The surface that the binder covered on its target, an ABM domain-containing protein from Pseudomonas, consisted mainly of an exposed β-strand and the helices beside it. The binder, a 77-residue minibinder, laid its second strand along that target strand and rested a helix against the neighboring side chains. All structures and binding effects described here were computed, and none was measured.

Target sequence: MLQKKVVGTLEVLISSIKDLSLESSILACLSRLRAARGCLEYRFTRSHEQPDLWILQSQWASEEDMENHMGCRDLTDLIQLLAKFSRALQFSTRNGGGANAL

Starting binder sequence: MRKRTVDVESMRSEREDGVVIHTLRLTLRDDPDAELSEEEFAELIAKLKRAFLRLVRAAGDDGELDGTLSVEEVRAQ

Computed backbone of the complex, before any changes:
């Protein structure tokens, strides 16, 4: 994997009632999101040390591909699902200079 | 019928090991006076993320985020 990949991270603090189907609904959303142009990976992890922290991480071939993803309906559906059950969302991105260095 | 609102808690840049990491943190809370549907609320969050990423792109490889992110301005767009 090249050092200049573009990575987006979303950390979700889950605040409300556990729903047995929530994790499977998230995974179904990710299955659709992985089909997006330039998507190298879209993964879901639950923090071992902080059980209410859920982590979604995406990797993209270019900044343009990631930006095009921001406007898609599948992302809005995922956000709608997550926002329903969370008290905080934290978006992080690494700006390592790959695209701008070209 | 759960009415929610969002606040921008922080937006910051940090340098770690030669990489700049930009972070937007949103707090979500119940608000009985909020007017947005669940779908409209999700769209607002998506717009906030998009606006954040545009600021990240404008900052470039070694810059910090310049400007502020306003829920009111983003909602008006």
């Amino acid at each position: 994997m090249l050092q200049k990949k573009v990575v987006g991270t979303l950390e979700v603090l889950i605040s409300s009632i556990k729903d047995l189907s929530l994790e499977s609904s998230i995974l179904a959303c990710l299955s659709r999101l992985r089909a997006a142009r330039g998507c190298l990976e879209y993964r879901f992890t639950r923090s071992h040390e902080q059980p209410d922290l859920w982590i979604l991480q995406s990797q993209w071939a270019s900044e343009e591909d990631m930006e095009n993803h921001m406007g898609c309906r599948d992302l809005t559906d995922l956000i709608q699902l997550l926002a329903k059950f969370s008290r905080a969302l934290q978006f992080s991105t690494r700006n390592g200079g790959g695209a701008n260095a070209l | 019928m759960r009415k929610r609102t969002v606040d921008v808690e922080s937006m910051r840049s940090e340098r770690e090991d030669g990489v700049v990491i930009h972070t937007l943190r949103l707090t979500l809370r119940d608000d009985p006076d909020a007017e947005l549907s669940e779908e409209e609320f999700a769209e607002l969050i998506a717009k906030l993320k998009r606006a954040f990423l545009r600021l990240v792109r404008a900052a470039g490889d070694d810059g910090e985020l310049d400007g502020t992110l306003s829920v009111e301005e983003v909602r008006a767009q």

At the start, binder residues V20, H22, L24, L26 and L28 formed backbone hydrogen bonds along the target stretch from R87 to N95. The binder helix covered target M66, M70, I79 and F91, with salt bridges at either end. Each round made substitutions in the working design, the best binder so far, and was judged against it.

In the first round, L24E appeared to be highly unfavorable to predicted binding. The binder's leucine had paired with the backbone of target F91 and packed against its ring. With glutamate, no reliable complex could be modelled. Burying a charge beside an aromatic ring costs favorable interactions with water, a likely reason for the result.

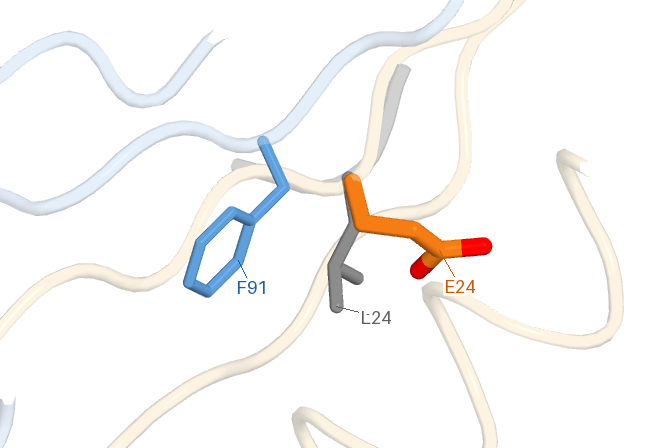
L24E beside target F91, with the old side chain in gray, the new one in orange and target residues in blue. Each close-up shows one of several predicted models, with close polar atoms joined by dashes; the description keeps to bonds found in a majority of the models.

Together, L26W and L53V greatly weakened predicted binding. Tryptophan kept the backbone bond to target L89 but packed against target I79 and L89 instead of F91. Valine reached target E67 and M70, giving up M66 and T93. The binder shifted, and its T23 lost a hydrogen bond to target S92. Enlarging one side chain while shortening another may have spoiled the fit, though their effects could not be separated.

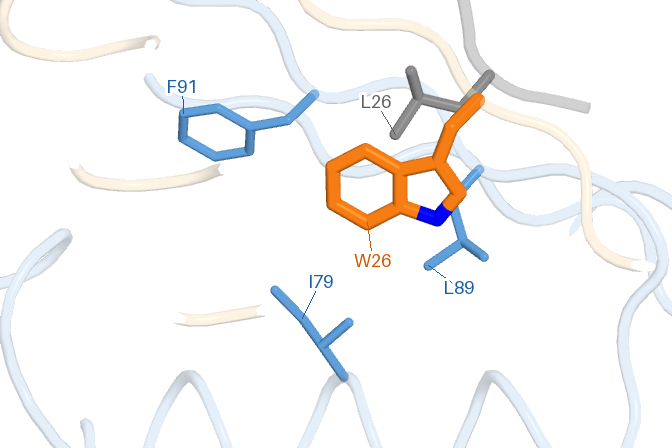
L26W with target I79, L89 and F91.

For R4H with L53F, the computed effect on binding was about nil. The binder's R4 had hydrogen-bonded to the backbone of target A83 and S86, whereas histidine reached only A83. Phenylalanine kept target M66 and M70 and traded T93 for E63 and E67. Binder D61 also gained a salt bridge to target K4. Gains and losses may have balanced, and the pair was not kept.

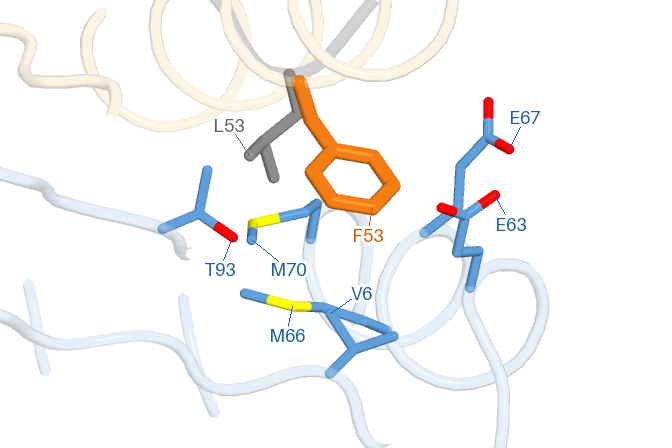
L53F with target V6, E63, M66, E67, M70 and T93.

The model indicated that L24S severely weakened the interface, and it gave no dependable pose. Serine is uncharged, so the charge of glutamate could not be the whole explanation at this position. Both replacements removed the leucine's hydrophobic bulk beside target F91, which suggested that this bulk was what mattered.

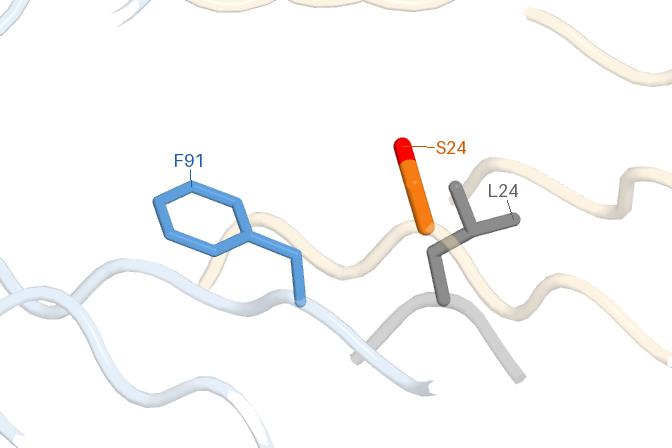
L24S beside target F91.

Placed in the working design, L28Q seemed strongly unfavorable to predicted binding. Leucine had packed against target A83, R87 and L89. Glutamine retained the backbone bond to R87 and added a hydrogen bond to target S86, but no longer touched L89. The binder shifted, and its L26 lost contact with target F91. New polar contacts apparently could not repay the loss of hydrophobic packing.

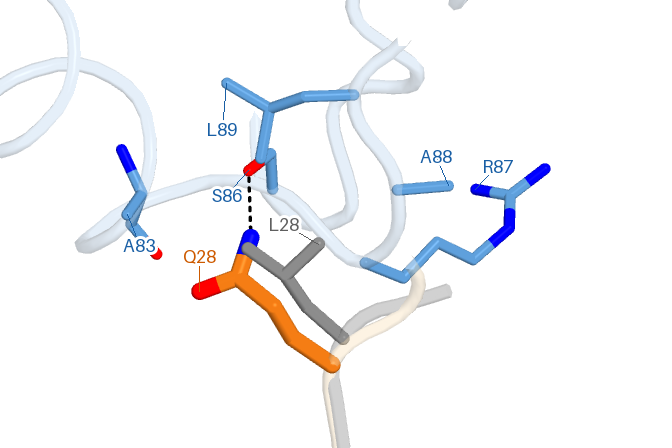
L28Q with target A83, S86, R87, A88 and L89.

The combination of R25Q and D61L sharply reduced predicted binding. Binder R25 had lain against target Q90 and hydrogen-bonded to it, while binder D61 only grazed target N95. The variant could not be placed with confidence, so there were no new contacts to examine, and neither substitution could be singled out.

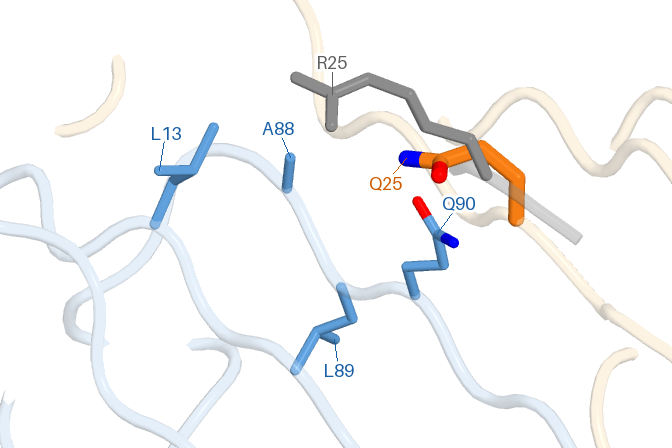
R25Q with target L13, A88, L89 and Q90.

For H22L, the predicted effect on binding was large and unfavorable. Leucine preserved the backbone bond to target T93 but lost the histidine's packing against target N95. Binder L53 and V56 also came off T93, and binder E39 lost its salt bridge to target R73. A flat, polar ring may suit this polar end of the strand better than a branched hydrocarbon.

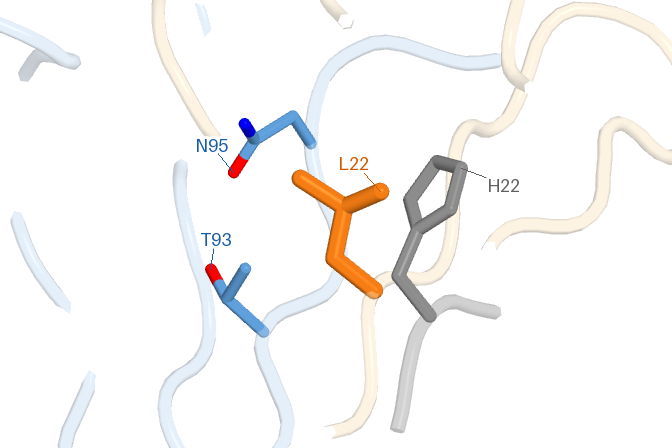
H22L with target T93 and N95.

According to the model, R25I with R50F left the interface much weaker. Isoleucine still packed against target Q90 but could not hydrogen-bond to it. At binder position 50, phenylalanine touched target G71 where arginine had rested on M70. The binder helix also lost contacts with target R73, I79 and Q80 while gaining one with L75, so the paired substitutions may have changed how it was seated.

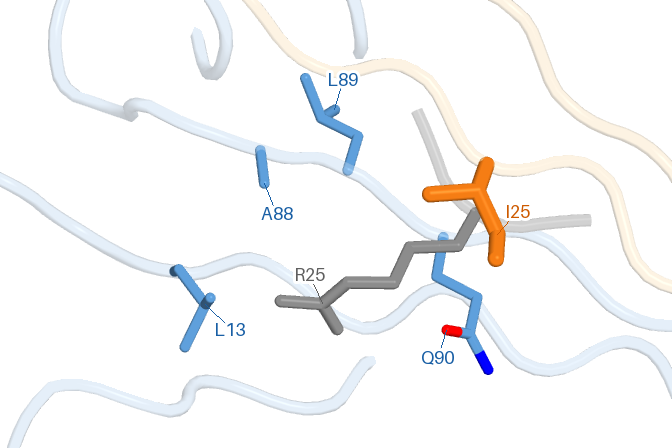
R25I with target L13, A88, L89 and Q90.

When V19A and L24K entered the working design, they appeared very unfavorable to predicted binding, and no trustworthy pose emerged. The binder's V19 had packed against target R94, and its contribution was not isolated. Lysine, however, put another polar group beside target F91, consistent with the inference that binder position 24 needed a hydrophobic residue.

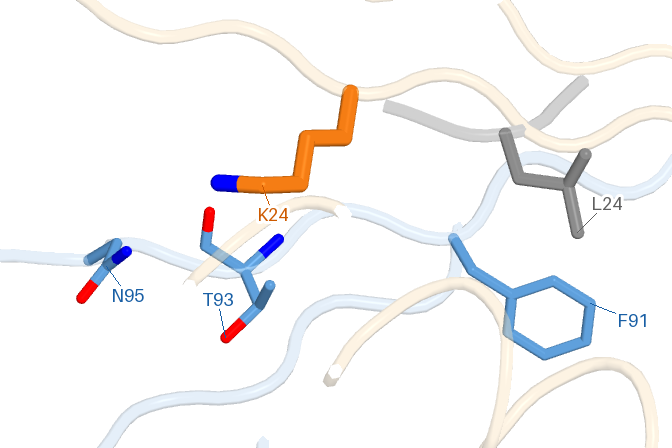
L24K, laid onto the earlier design's pose, with target F91, T93 and N95.

L26A and A46L together weakened predicted binding by a wide margin. Binder L26 had packed against target F91, while binder A46 had scarcely reached target I79. Alanine could have left a cavity, or leucine could have crowded the helix, but without a reliable modelled complex neither explanation could be checked.

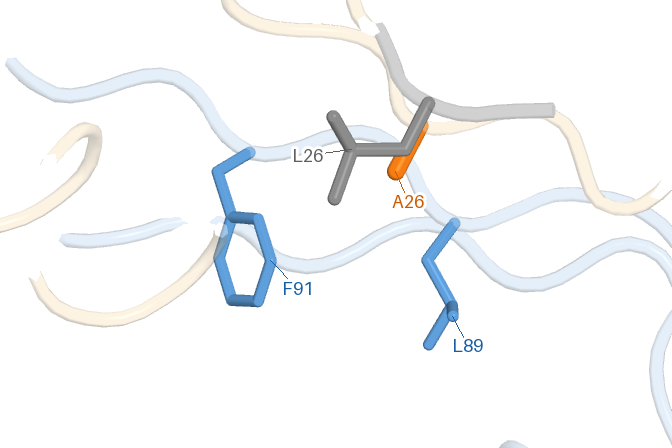
L26A with target L89 and F91.

The computed effect of R4F with F52A was heavily unfavorable to binding, and the binder's placement became uncertain. Phenylalanine could not make the side-chain hydrogen bonds that binder R4 had offered to the backbone of target A83 and S86. Alanine removed the ring that had covered target F91 and T93. Either loss might have been responsible.

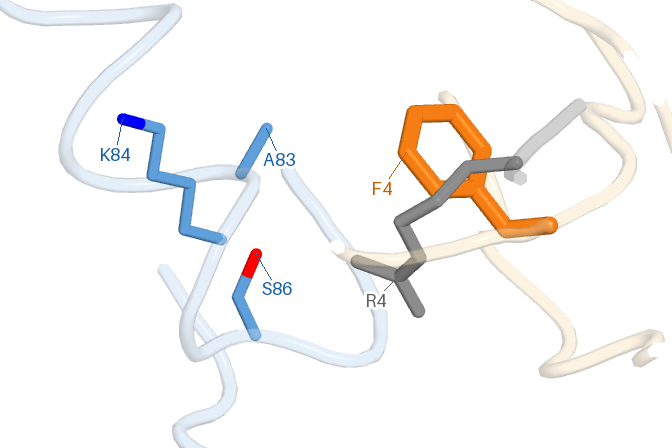
R4F with target A83, K84 and S86.

The model suggested that A46V with D61E strengthened the interface. Where alanine had hardly touched target I79, valine packed against both I79 and M70. Glutamate, one carbon longer than aspartate, formed a salt bridge to target K4. Binder L53 lost contact with target T93, and binder G60 lost its hydrogen bond to target N95. Filling a hydrophobic gap and pairing opposite charges were both plausible benefits, though neither was tested alone. Both substitutions were carried into the working design.

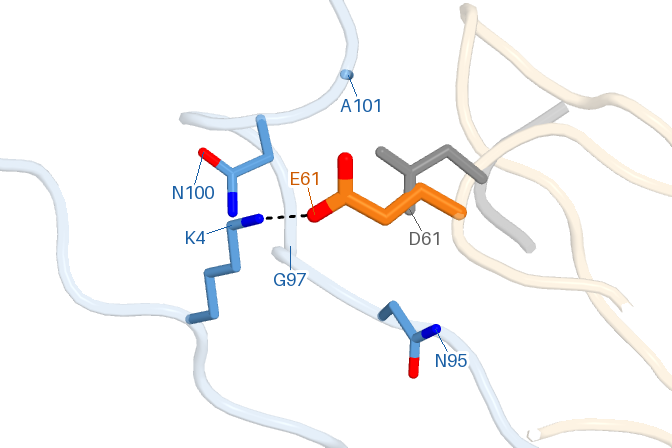
D61E with target K4, N95, G97, N100 and A101.

In this updated design, V20P seemed unfavorable to predicted binding. Valine by now only skimmed target T93, R94 and N95, and proline did the same. Binder R15, however, came close to target R94, bringing positive charges together. That repulsion may have contributed, as may proline's poor fit to a strand, since its ring restricts the backbone and leaves no amide hydrogen.

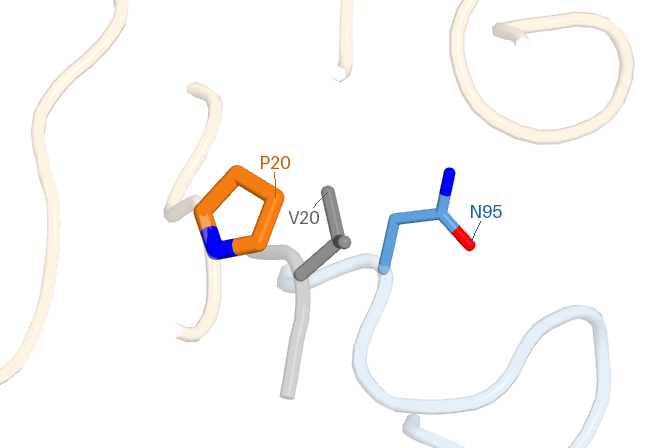
V20P beside target N95.

V56K lowered predicted binding. Lysine kept the valine's contact with target T93 and added a salt bridge to target E63. Elsewhere, binder R15 approached the like-charged target R94, and packing against target Q80 and Q90 was lost, although binder L26 gained contact with target L89. An exposed salt bridge competes with water and may have been worth too little to offset the costs.

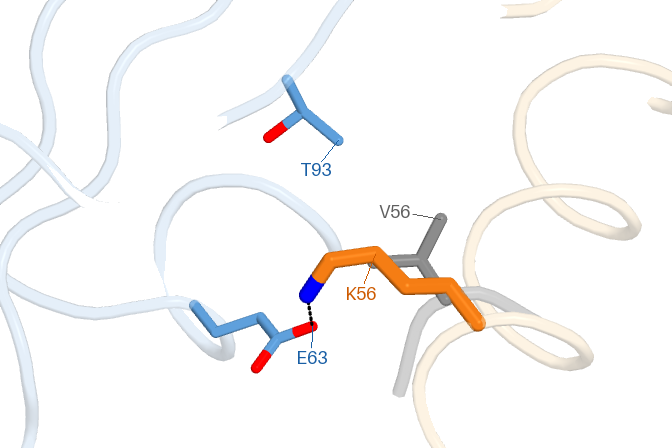
V56K with target E63 and T93.

For K49M, the predicted effect on binding was favorable. Both lysine and methionine packed against target M70 and F91, but methionine offered a long, flexible side chain without a charge, probably a better match for that hydrophobic patch. Binder L53 gained contacts with target F91 and T93, and binder R54 formed a salt bridge to target E67. These gains evidently outweighed the packing lost between binder R25 and target Q90 and between binder I45 and target F91. K49M joined the working design.

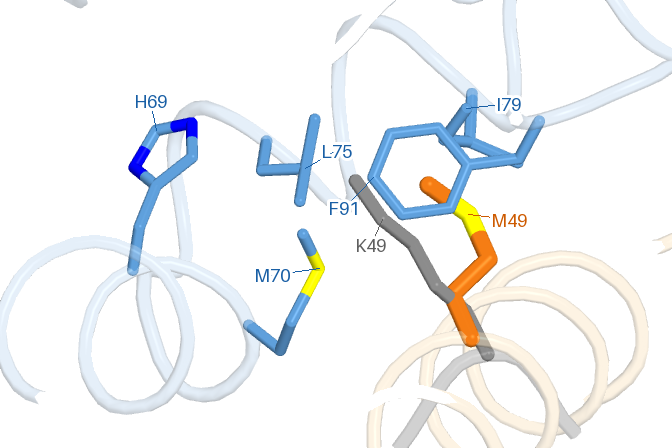
K49M with target H69, M70, L75, I79 and F91.

In the model, R25W with G60Y weakened the interface. Tryptophan gave up the hydrogen bond to target Q90 and only brushed target A88, L89 and Q90. Binder G60 had regained its backbone bond to target N95 in the working design, but tyrosine made no lasting contact with the target. Each large ring thus displaced a hydrogen bond while adding little packing, and either could have caused the decline.

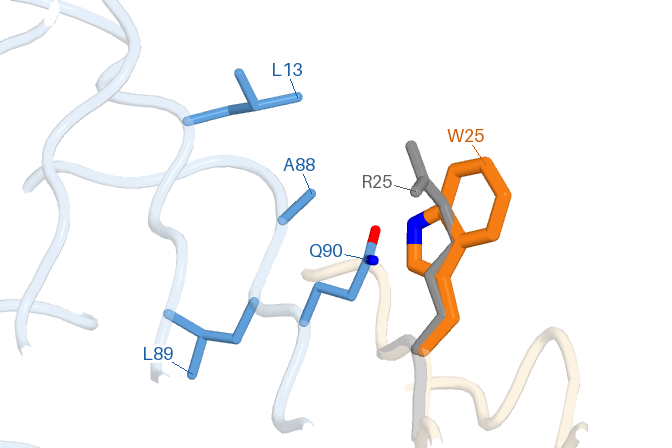
R25W with target L13, A88, L89 and Q90.

A42P appeared largely inconsequential for predicted binding. Proline packed against target I79 and Q80, just as alanine had. Binder L26 gained contact with target L89 while binder L28 and I45 lost it, among other small exchanges. Proline often disrupts helices, but it may have been tolerated this near the start of one. The substitution was not kept.

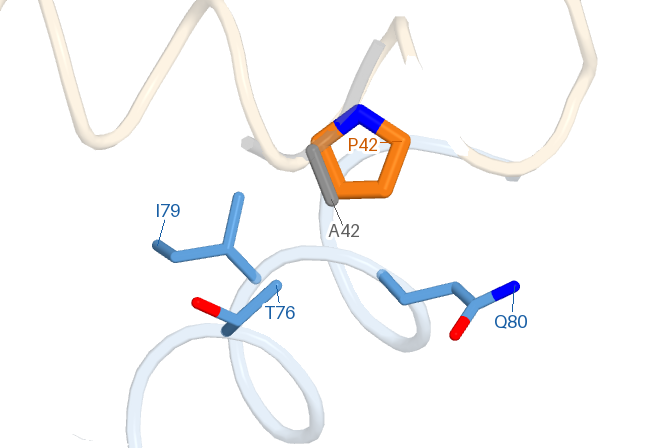
A42P with target T76, I79 and Q80.

The best design overall carried A46V, K49M and D61E. Its predicted binding was far better than that of the starting binder, and its interface was modelled with confidence.

Final binder sequence: MRKRTVDVESMRSEREDGVVIHTLRLTLRDDPDAELSEEEFAELIVKLMRAFLRLVRAAGEDGELDGTLSVEEVRAQ

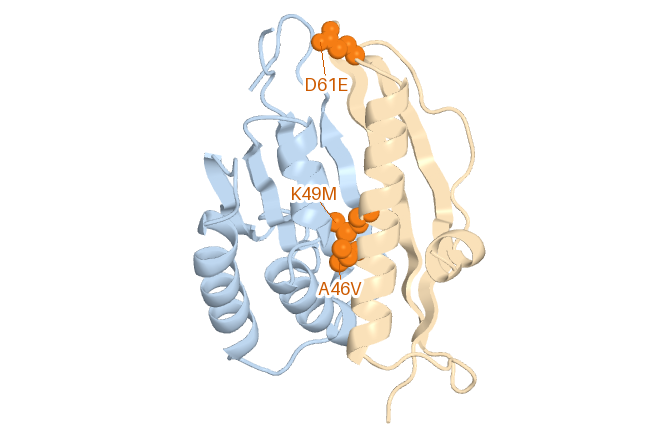
The whole final complex, with the target in pale blue, the binder in pale orange and the side chains that differ from the start as orange spheres.

For this target, the predictions favored a binder strand paired with the backbone of target R87, L89, F91 and T93. Along it, they preferred leucine at binder positions 24 and 28 to the polar replacements tried, and histidine at position 22 to leucine. Keeping binder R25, L26 and F52 also looked prudent, although each was changed only alongside another residue.

On the binder helix, the predictions favored uncharged, hydrophobic side chains over target M70, L75, I79 and F91, with methionine at position 49 the clearest case and valine at position 46 supported only together with D61E. Charges fitted at the rim, where binder R54 and R57 met target E67. The salt bridge from binder E61 to target K4 was not among the final contacts, so its value remained uncertain. The modelled results argued against polar groups in the hydrophobic center, proline at binder position 20, lysine at position 56, and new hydrogen bonds or salt bridges gained at the expense of packing.